Biochemist: The target is a bacterial DUF4920 domain-containing protein, possibly just one domain of it, and the binder is a nanobody.

Target sequence: MIKKSKWSNGLFNKVMVVLLILLTSTSCSSEGEKFGAPIDAKKGSAVTLNQIFINPAGYEGKNVIVESQAGQVCQTSGCWVMLTDGMNQLFVQFYSFTVRPPKGSTLRVQGVLKLQNKVPFLAGEGLEILR

Starting nanobody: EVQLVESGGGLVQPGGSLRLSCAASGGPFSYGAMGWFRQAPGKEREFVAAIEGLSGTTAYADSVKGRFTISADNSKNTAYLQMNSLKPEDTAVYYCAKKFFDSPPDWGQGTLVTVSS

Predicted structure:
């Protein structure tokens, strides 16, 4: 029985009890693998982490494609990854798939750029491990 | 997932104070939010307080406003709950939680706080 009451509201946000079960893929991710929706350049624009961090508000709500390196990665479920270019770090949240790319691998990630309390993160729709 | 270890619970008299700590590891501490929940015997777990890592924005349950203060020290990857003017109804197991944006939270093991004369 899931308790209703976690982080439950407003900023207290409403509890979204979304139990997307899952998730079987526990094997290591490898070069050339694709996850989630295929990257679609007609849907989103290619941008760099630097471009996003110069003006995060300018990308809010926009579909973007970011090619960058994997930094820290969720060790258990694979529900998030940090992208890094050495100067900037972007948290990428996954919803419909999981992935644990090797740290330092080059990733191409597509999703919608969001701001929460002025902090940018990417709502990841698809991911490709390039090398 | 983030590993969370609570400490600082114990027995205290009504009107007293305690400070709980939650040490986090295994994820970027400053991102998302840290929070405290509690579960009294025979009751459901309830929200107590939360703090957003980068903005510092806080939120409190009505039952603790003015008495409890949540804070975070990003250099130590630790969140704190300062509990003042404690009442017997504050008796519960207190759980730390860490949430990244839209992810489900990770939970600590809990630390018992007993407020009794």
């Amino acid at each position: 029985m899931i308790k209703k009451s976690k982080w439950s509201n407003g900023l207290f946000n409403k509890v979204m009890v979304v139990l997307l079960i899952l998730l079987t893929s526990t094997s290591c991710s490898s070069e050339g693998e694709k996850f989630g929706a295929p990257i679609d350049a007609k849907k989103g624009s290619a941008v760099t982490l630097n471009q996003i961090f110069i003006n995060p508000a300018g990308y809010e709500g926009k579909n973007v494609i970011v090619e960058s390196q994997a930094g820290q990665v969720c060790q258990t479920s694979g529900c998030w990854v940090m992208l890094t270019d050495g100067m900037n770090q972007l948290f990428v949240q996954f919803y419909s798939f999981t992935v644990r790319p090797p740290k330092g691998s080059t990733l191409r990630v597509q999703g919608v750029l969001k701001l929460q309390n002025k902090v940018p993160f990417l709502a990841g729709e698809g991911l490709e491990i390039l090398r | 997932e983030v590993q969370l270890v609570e400490s600082g619970g114990g027995l205290v008299q009504p009107g007293g104070s305690l400070r709980l700590s939650c040490a986090a590891s295994g994820g970027p501490f400053s991102y998302g939010a840290m929070g405290w929940f509690r579960q009294a015997p025979g009751k459901e777990r309830e929200f107590v307080a939360a703090i957003e890592g980068l903005s510092g924005t806080t939120a409190y349950a009505d039952s603790v406003k003015g008495r409890f203060t949540i804070s975070a020290d990003n250099s130590k990857n630790t969140a704190y709950l300062q509990m003042n003017s404690l009442k017997p109804e504050d008796t519960a197991v207190y759980y730390c939680a860490k949430k990244f944006f839209d992810s489900p939270p990770d939970w600590g093991q809990g630390t018992l706080v007993t407020v009794s004369s």

What is the site like?

Structural biologist: Its strands carry hydrophobic W80, M82, F91, V119 and F121 among polar Q93, K114 and Q116, and its loops add T76, C79, Y95 and N117. All structures and binding effects here are computed, not measured. Numbering is sequential along each chain, with no antibody scheme.

Biochemist: Each variant is compared with the baseline, the best design so far. What does E52N do in CDR2?

Structural biologist: The binder's E52 hydrogen-bonds to the target's Q116 and N117. Predicted affinity decreases with asparagine, and no reliable pose emerges. A shorter, neutral side chain may serve those amides less well.

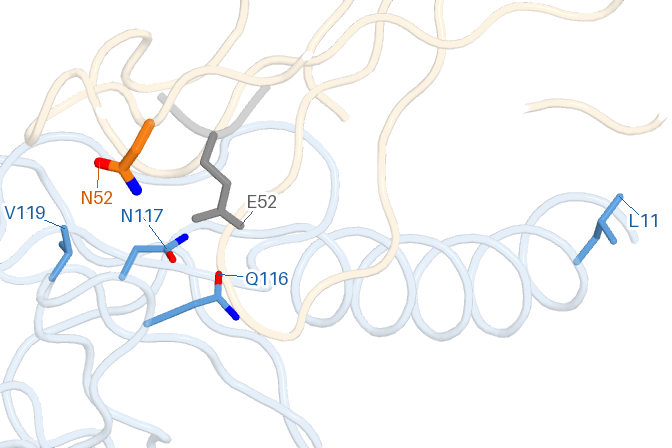
E52N near target Q116 and N117, with the old side chain gray, the new one orange and target residues blue. Each close-up shows one of several predicted models, with close polar atoms joined by dashes; the text goes by what most predictions agree on, which may be fewer bonds.

Biochemist: And S103L, in CDR3?

Structural biologist: S103 hydrogen-bonds to target Q93 through both backbone and side chain. The modelled interface improves, making this the baseline. Leucine lies against C79, W80, F91 and Q93, probably burying hydrophobic surface that serine leaves open. The pose shifts: binder D102 picks up a hydrogen bond to Q93, and binder Y31 leaves F91.

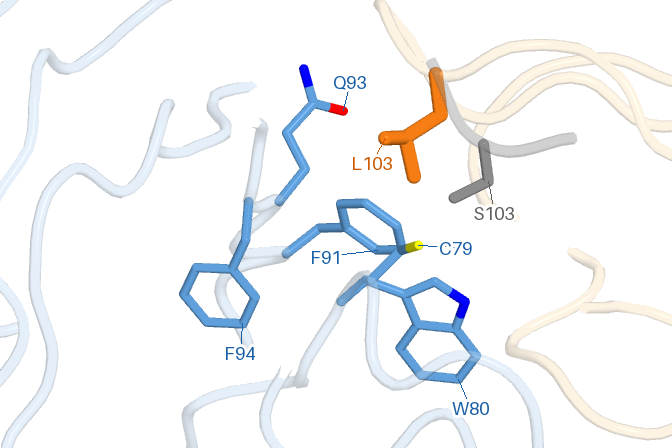
S103L with target C79, W80, F91 and Q93.

Biochemist: What about its isomer, L103I?

Structural biologist: L103 sits against target C79, W80, F91 and Q93. Isoleucine is predicted to weaken binding. It keeps those neighbors and Y31 regains F91, but D102 loses its bond to Q93. Branching closer to the backbone may fit this loop less well.

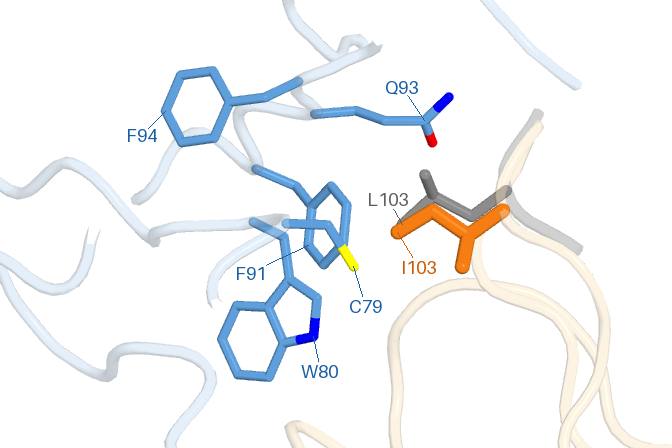
L103I with target C79, W80, F91 and Q93.

Biochemist: How does P28Y fare in CDR1?

Structural biologist: P28 rests on the target's W80, M82 and F91. This variant is far less likely to bind, by the model, and has no dependable pose. Proline's compact ring may fit the patch while holding the loop in shape.

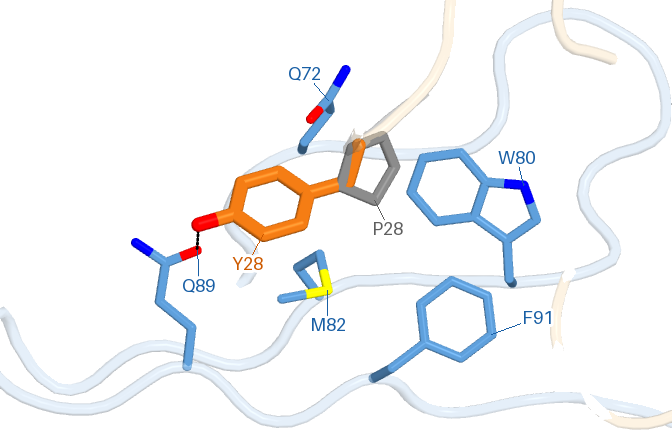
P28Y with target W80, M82 and F91.

Biochemist: Back in CDR3, what about F101H?

Structural biologist: F101 nestles among target F91, Q116, V119 and F121. Predicted affinity decreases sharply, and the model cannot place the binder with confidence. Histidine is probably too polar for these largely hydrophobic surroundings.

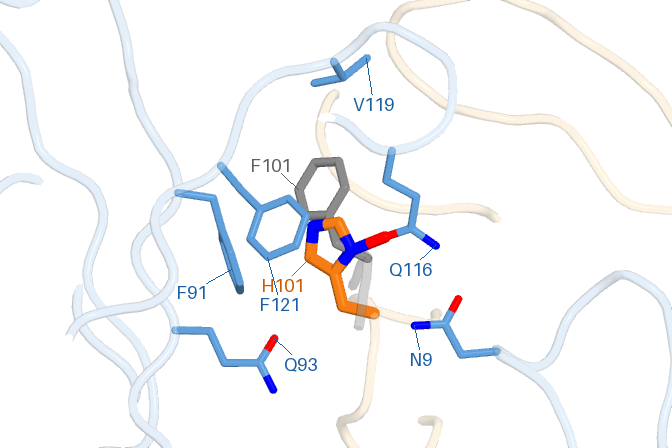
F101H with target F91, Q116, V119 and F121.

Biochemist: And F101W?

Structural biologist: Replacing that same phenylalanine with tryptophan is predicted to impair binding, though less severely. Its contacts persist and Y31 regains F91, so the contacts alone don't explain the loss. The space may suit phenylalanine's size better.

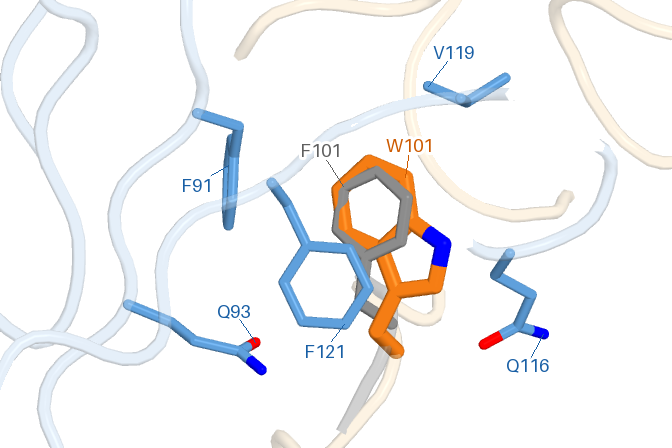
F101W with target F91, Q116, V119 and F121.

Biochemist: What happens with A59W in CDR2?

Structural biologist: A59 has no consistent contact with the target. The modelled interface deteriorates. Tryptophan only grazes N117, apparently adding bulk with little to bury it against. Y31 again reaches F91, and the cause of the decline is unclear.

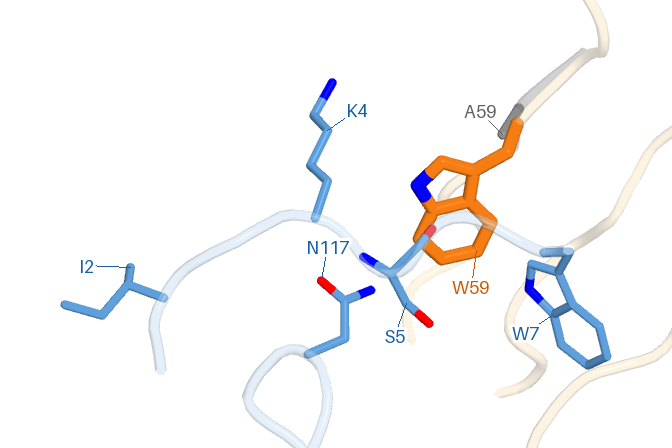
A59W with target W7 and N117.

Biochemist: And L103P?

Structural biologist: This replaces the leucine touching target C79, W80, F91 and Q93. It is predicted to weaken binding greatly, leaving no trustworthy pose. Proline lacks leucine's reach and restricts the backbone, and either could disrupt CDR3.

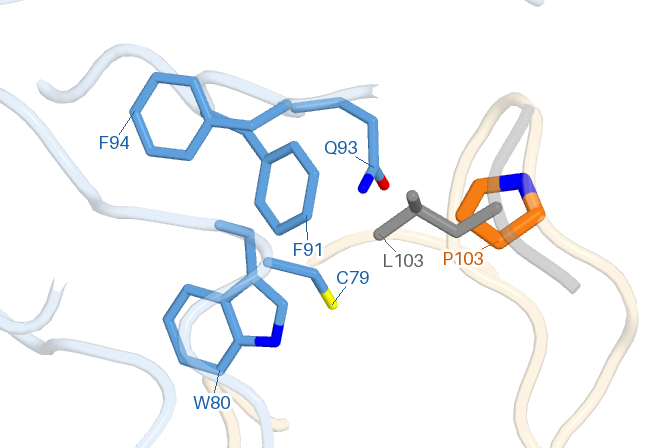
L103P with target C79, W80, F91 and Q93.

Biochemist: What does G35S do in CDR1?

Structural biologist: G35 makes no lasting target contact. Predicted affinity is essentially unchanged, and the baseline stays. Serine also remains off the interface, which probably explains the tolerance, although Y31 touches F91 again.

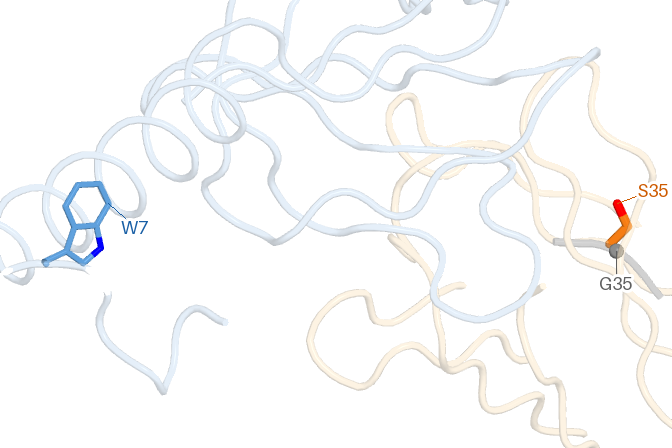
G35S with target W7.

Biochemist: How about P28F?

Structural biologist: The proline lies on target W80, M82 and F91. With phenylalanine, predicted affinity decreases steeply and the pose is uncertain. Tyrosine behaved similarly, so bulk or the loss of proline's constraint is a likelier cause than its hydroxyl.

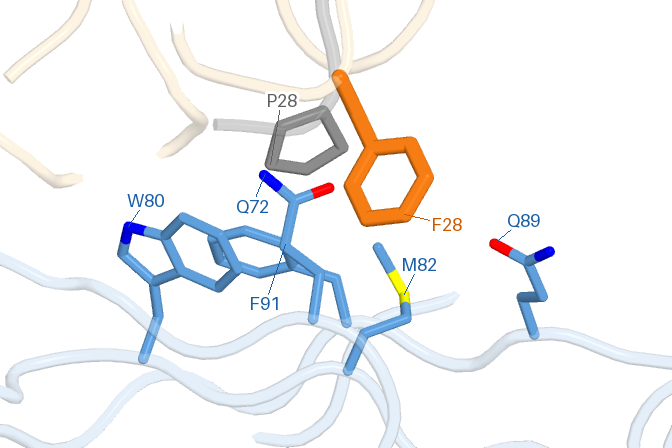
P28F with target W80, M82 and F91.

Biochemist: And E52Q?

Structural biologist: In the current baseline, E52 touches and hydrogen-bonds to target N117. Glutamine makes the nanobody less likely to bind, by the model. The hydrogen bond survives and Y31 gains one to Q89's backbone, but binder F100 comes off W80. Both amides fall short, suggesting that the carboxylate matters beyond length alone.

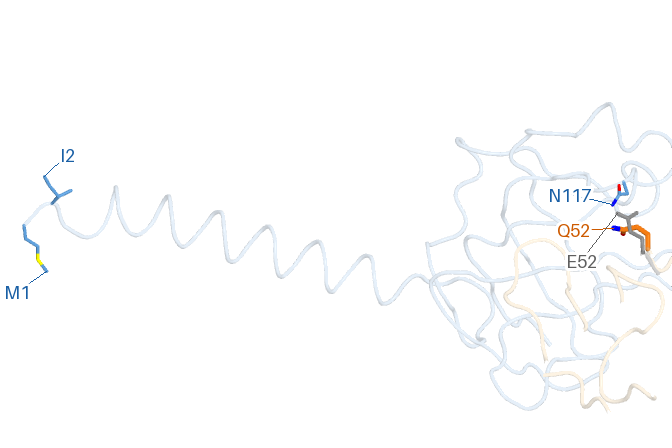
E52Q with target M1, I2 and N117.

Biochemist: What about Y31F in CDR1?

Structural biologist: Y31 currently leans on target M82. Removing its hydroxyl is predicted to strengthen binding, and the edit joins S103L in the baseline. F31 touches both M82 and F91. A wholly nonpolar ring probably settles more easily on this patch, since tyrosine also reached F91 in several variants that brought no gain.

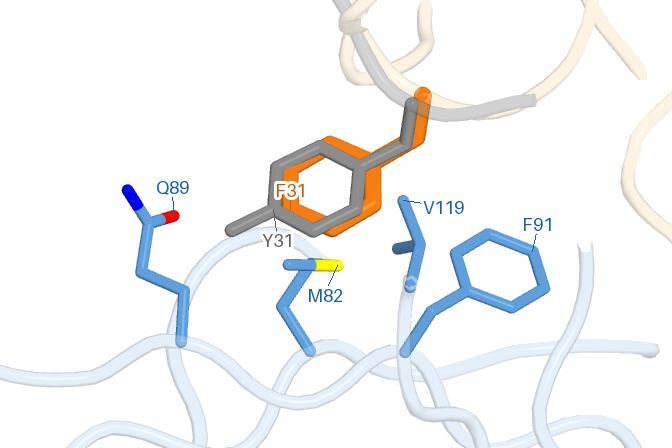
Y31F with target M82 and F91.

Biochemist: And L103N?

Structural biologist: Leucine still covers target C79, W80, F91 and Q93. The modelled interface deteriorates badly. Asparagine hydrogen-bonds to Q93 but abandons the other partners. Binder E1 also loses a bond to S77's backbone, and D102's backbone loses its bond to Q93. A polar contact apparently cannot replace the hydrophobic packing.

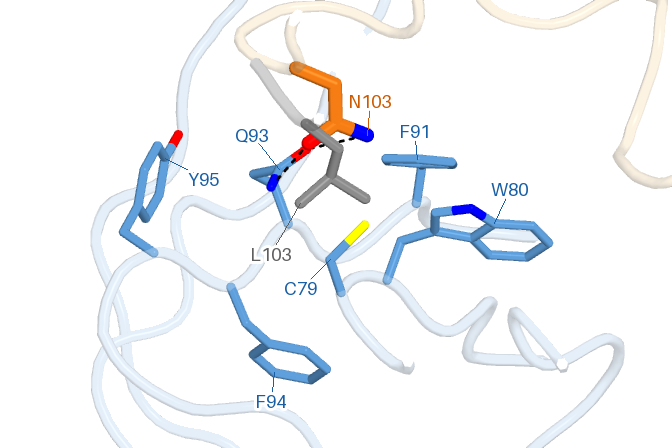
L103N with target C79, W80, F91 and Q93.

Biochemist: What comes of A33F in CDR1?

Structural biologist: A33 touches the target's W7. Predicted affinity holds about level, so the edit is not kept. The pose shifts and phenylalanine meets Q116 instead, seemingly an even trade.

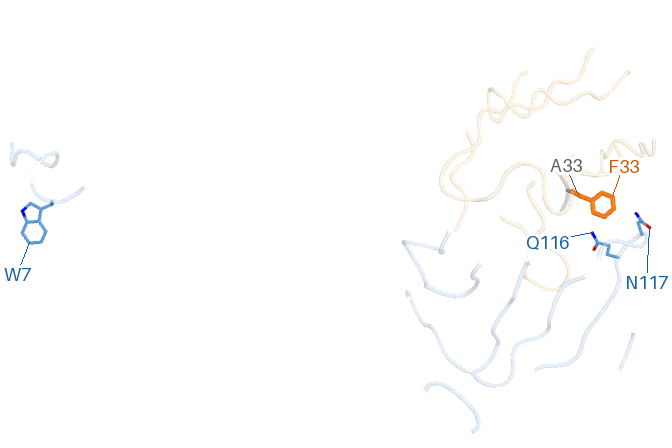
A33F with target W7, Q116 and N117.

Biochemist: And D102E in CDR3?

Structural biologist: D102 bonds to target Q93 through backbone and side chain, forms a salt bridge with K114 and touches F121. Predicted affinity increases, and this becomes the baseline. In a shifted pose, glutamate keeps the backbone bond, salt bridge and F121 contact, while its side chain bonds to Y95 instead of Q93 and lies along K114. The extra methylene probably lets the charge reach its partners more comfortably.

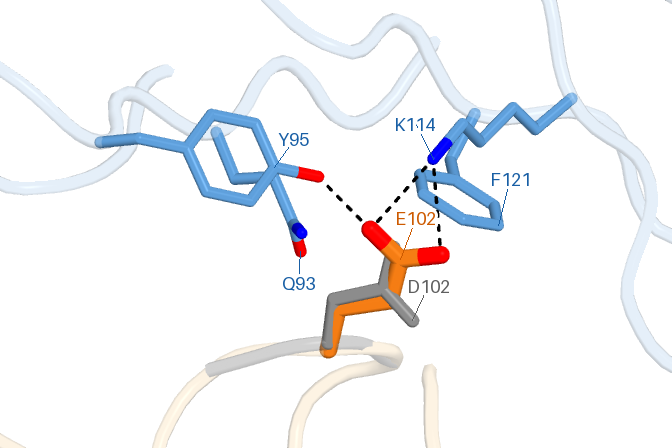
D102E with target Q93, Y95, K114 and F121.

Biochemist: What about E102L?

Structural biologist: E102 engages target Q93, Y95, K114 and F121. Leucine is predicted to impair binding severely. It retains the backbone bond to Q93 and the packing against K114 and F121, but the salt bridge and Y95 bond vanish. That points to the carboxylate as the valuable part.

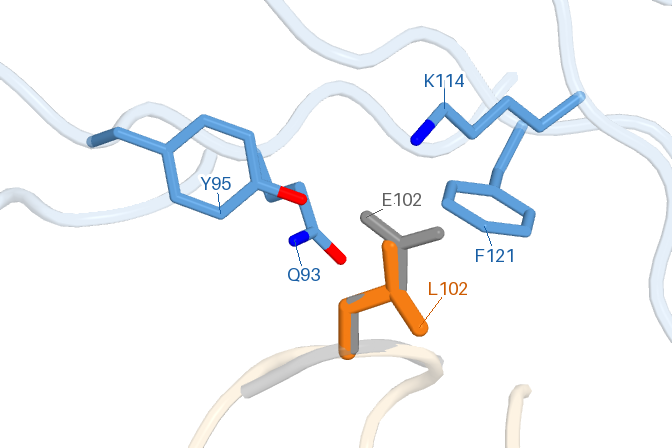
E102L with target Q93, Y95, K114 and F121, the old binder laid onto the new pose.

Biochemist: And P28Q?

Structural biologist: Proline remains on target W80, M82 and F91. The variant is much less likely to bind, by the model. Glutamine touches W80 and M82 and hydrogen-bonds to Q72, but leaves F91. Elsewhere, F31 meets Q89 and E102 packs against Y95, while E1 loses a bond to T76. Aromatic and polar replacements alike suggest that proline's compact, rigid shape matters.

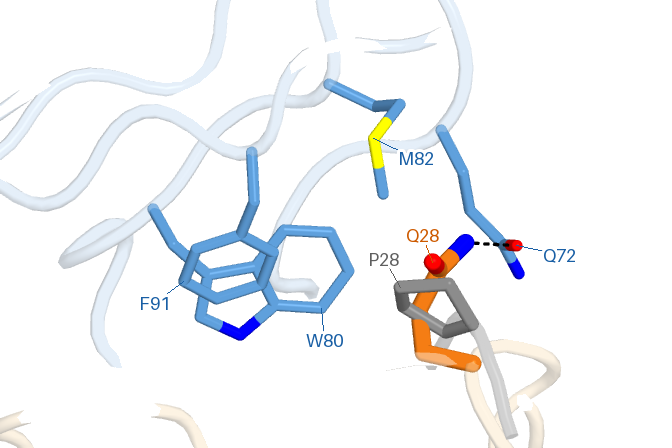
P28Q with target Q72, W80, M82 and F91.

Biochemist: Which design is best overall?

Structural biologist: S103L+Y31F+D102E. It is predicted to improve binding greatly over the start, though confidence in its interface is only moderate.

Final nanobody: EVQLVESGGGLVQPGGSLRLSCAASGGPFSFGAMGWFRQAPGKEREFVAAIEGLSGTTAYADSVKGRFTISADNSKNTAYLQMNSLKPEDTAVYYCAKKFFELPPDWGQGTLVTVSS

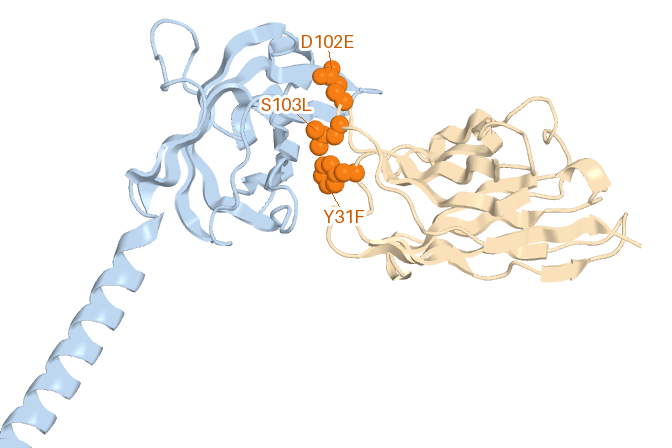
The final complex, target pale blue and binder pale orange, with side chains that differ from the start as orange spheres.

Biochemist: So what does this target want from a binder?

Structural biologist: The predictions favor closely fitted hydrophobic side chains around the target's F91: proline at binder position 28 against W80 and M82, phenylalanine at 31 against M82, phenylalanine at 101 toward V119 and F121, and leucine at 103 toward C79 and W80. Beside that core they favor glutamate at 102 for K114 and Y95, and at 52 for N117. Binder F100 on W80 and F91, L54 on V119 and framework E1 on T76 also form the interface, though no edit tests them.

They disfavor replacing P28, putting polar side chains at 101 or 103, and removing the charge at 52 or 102. Even among hydrophobic residues, shape counts: tryptophan at 101 and isoleucine or proline at 103 all lower predicted affinity, and large rings at 33 or 59 bring no predicted gain.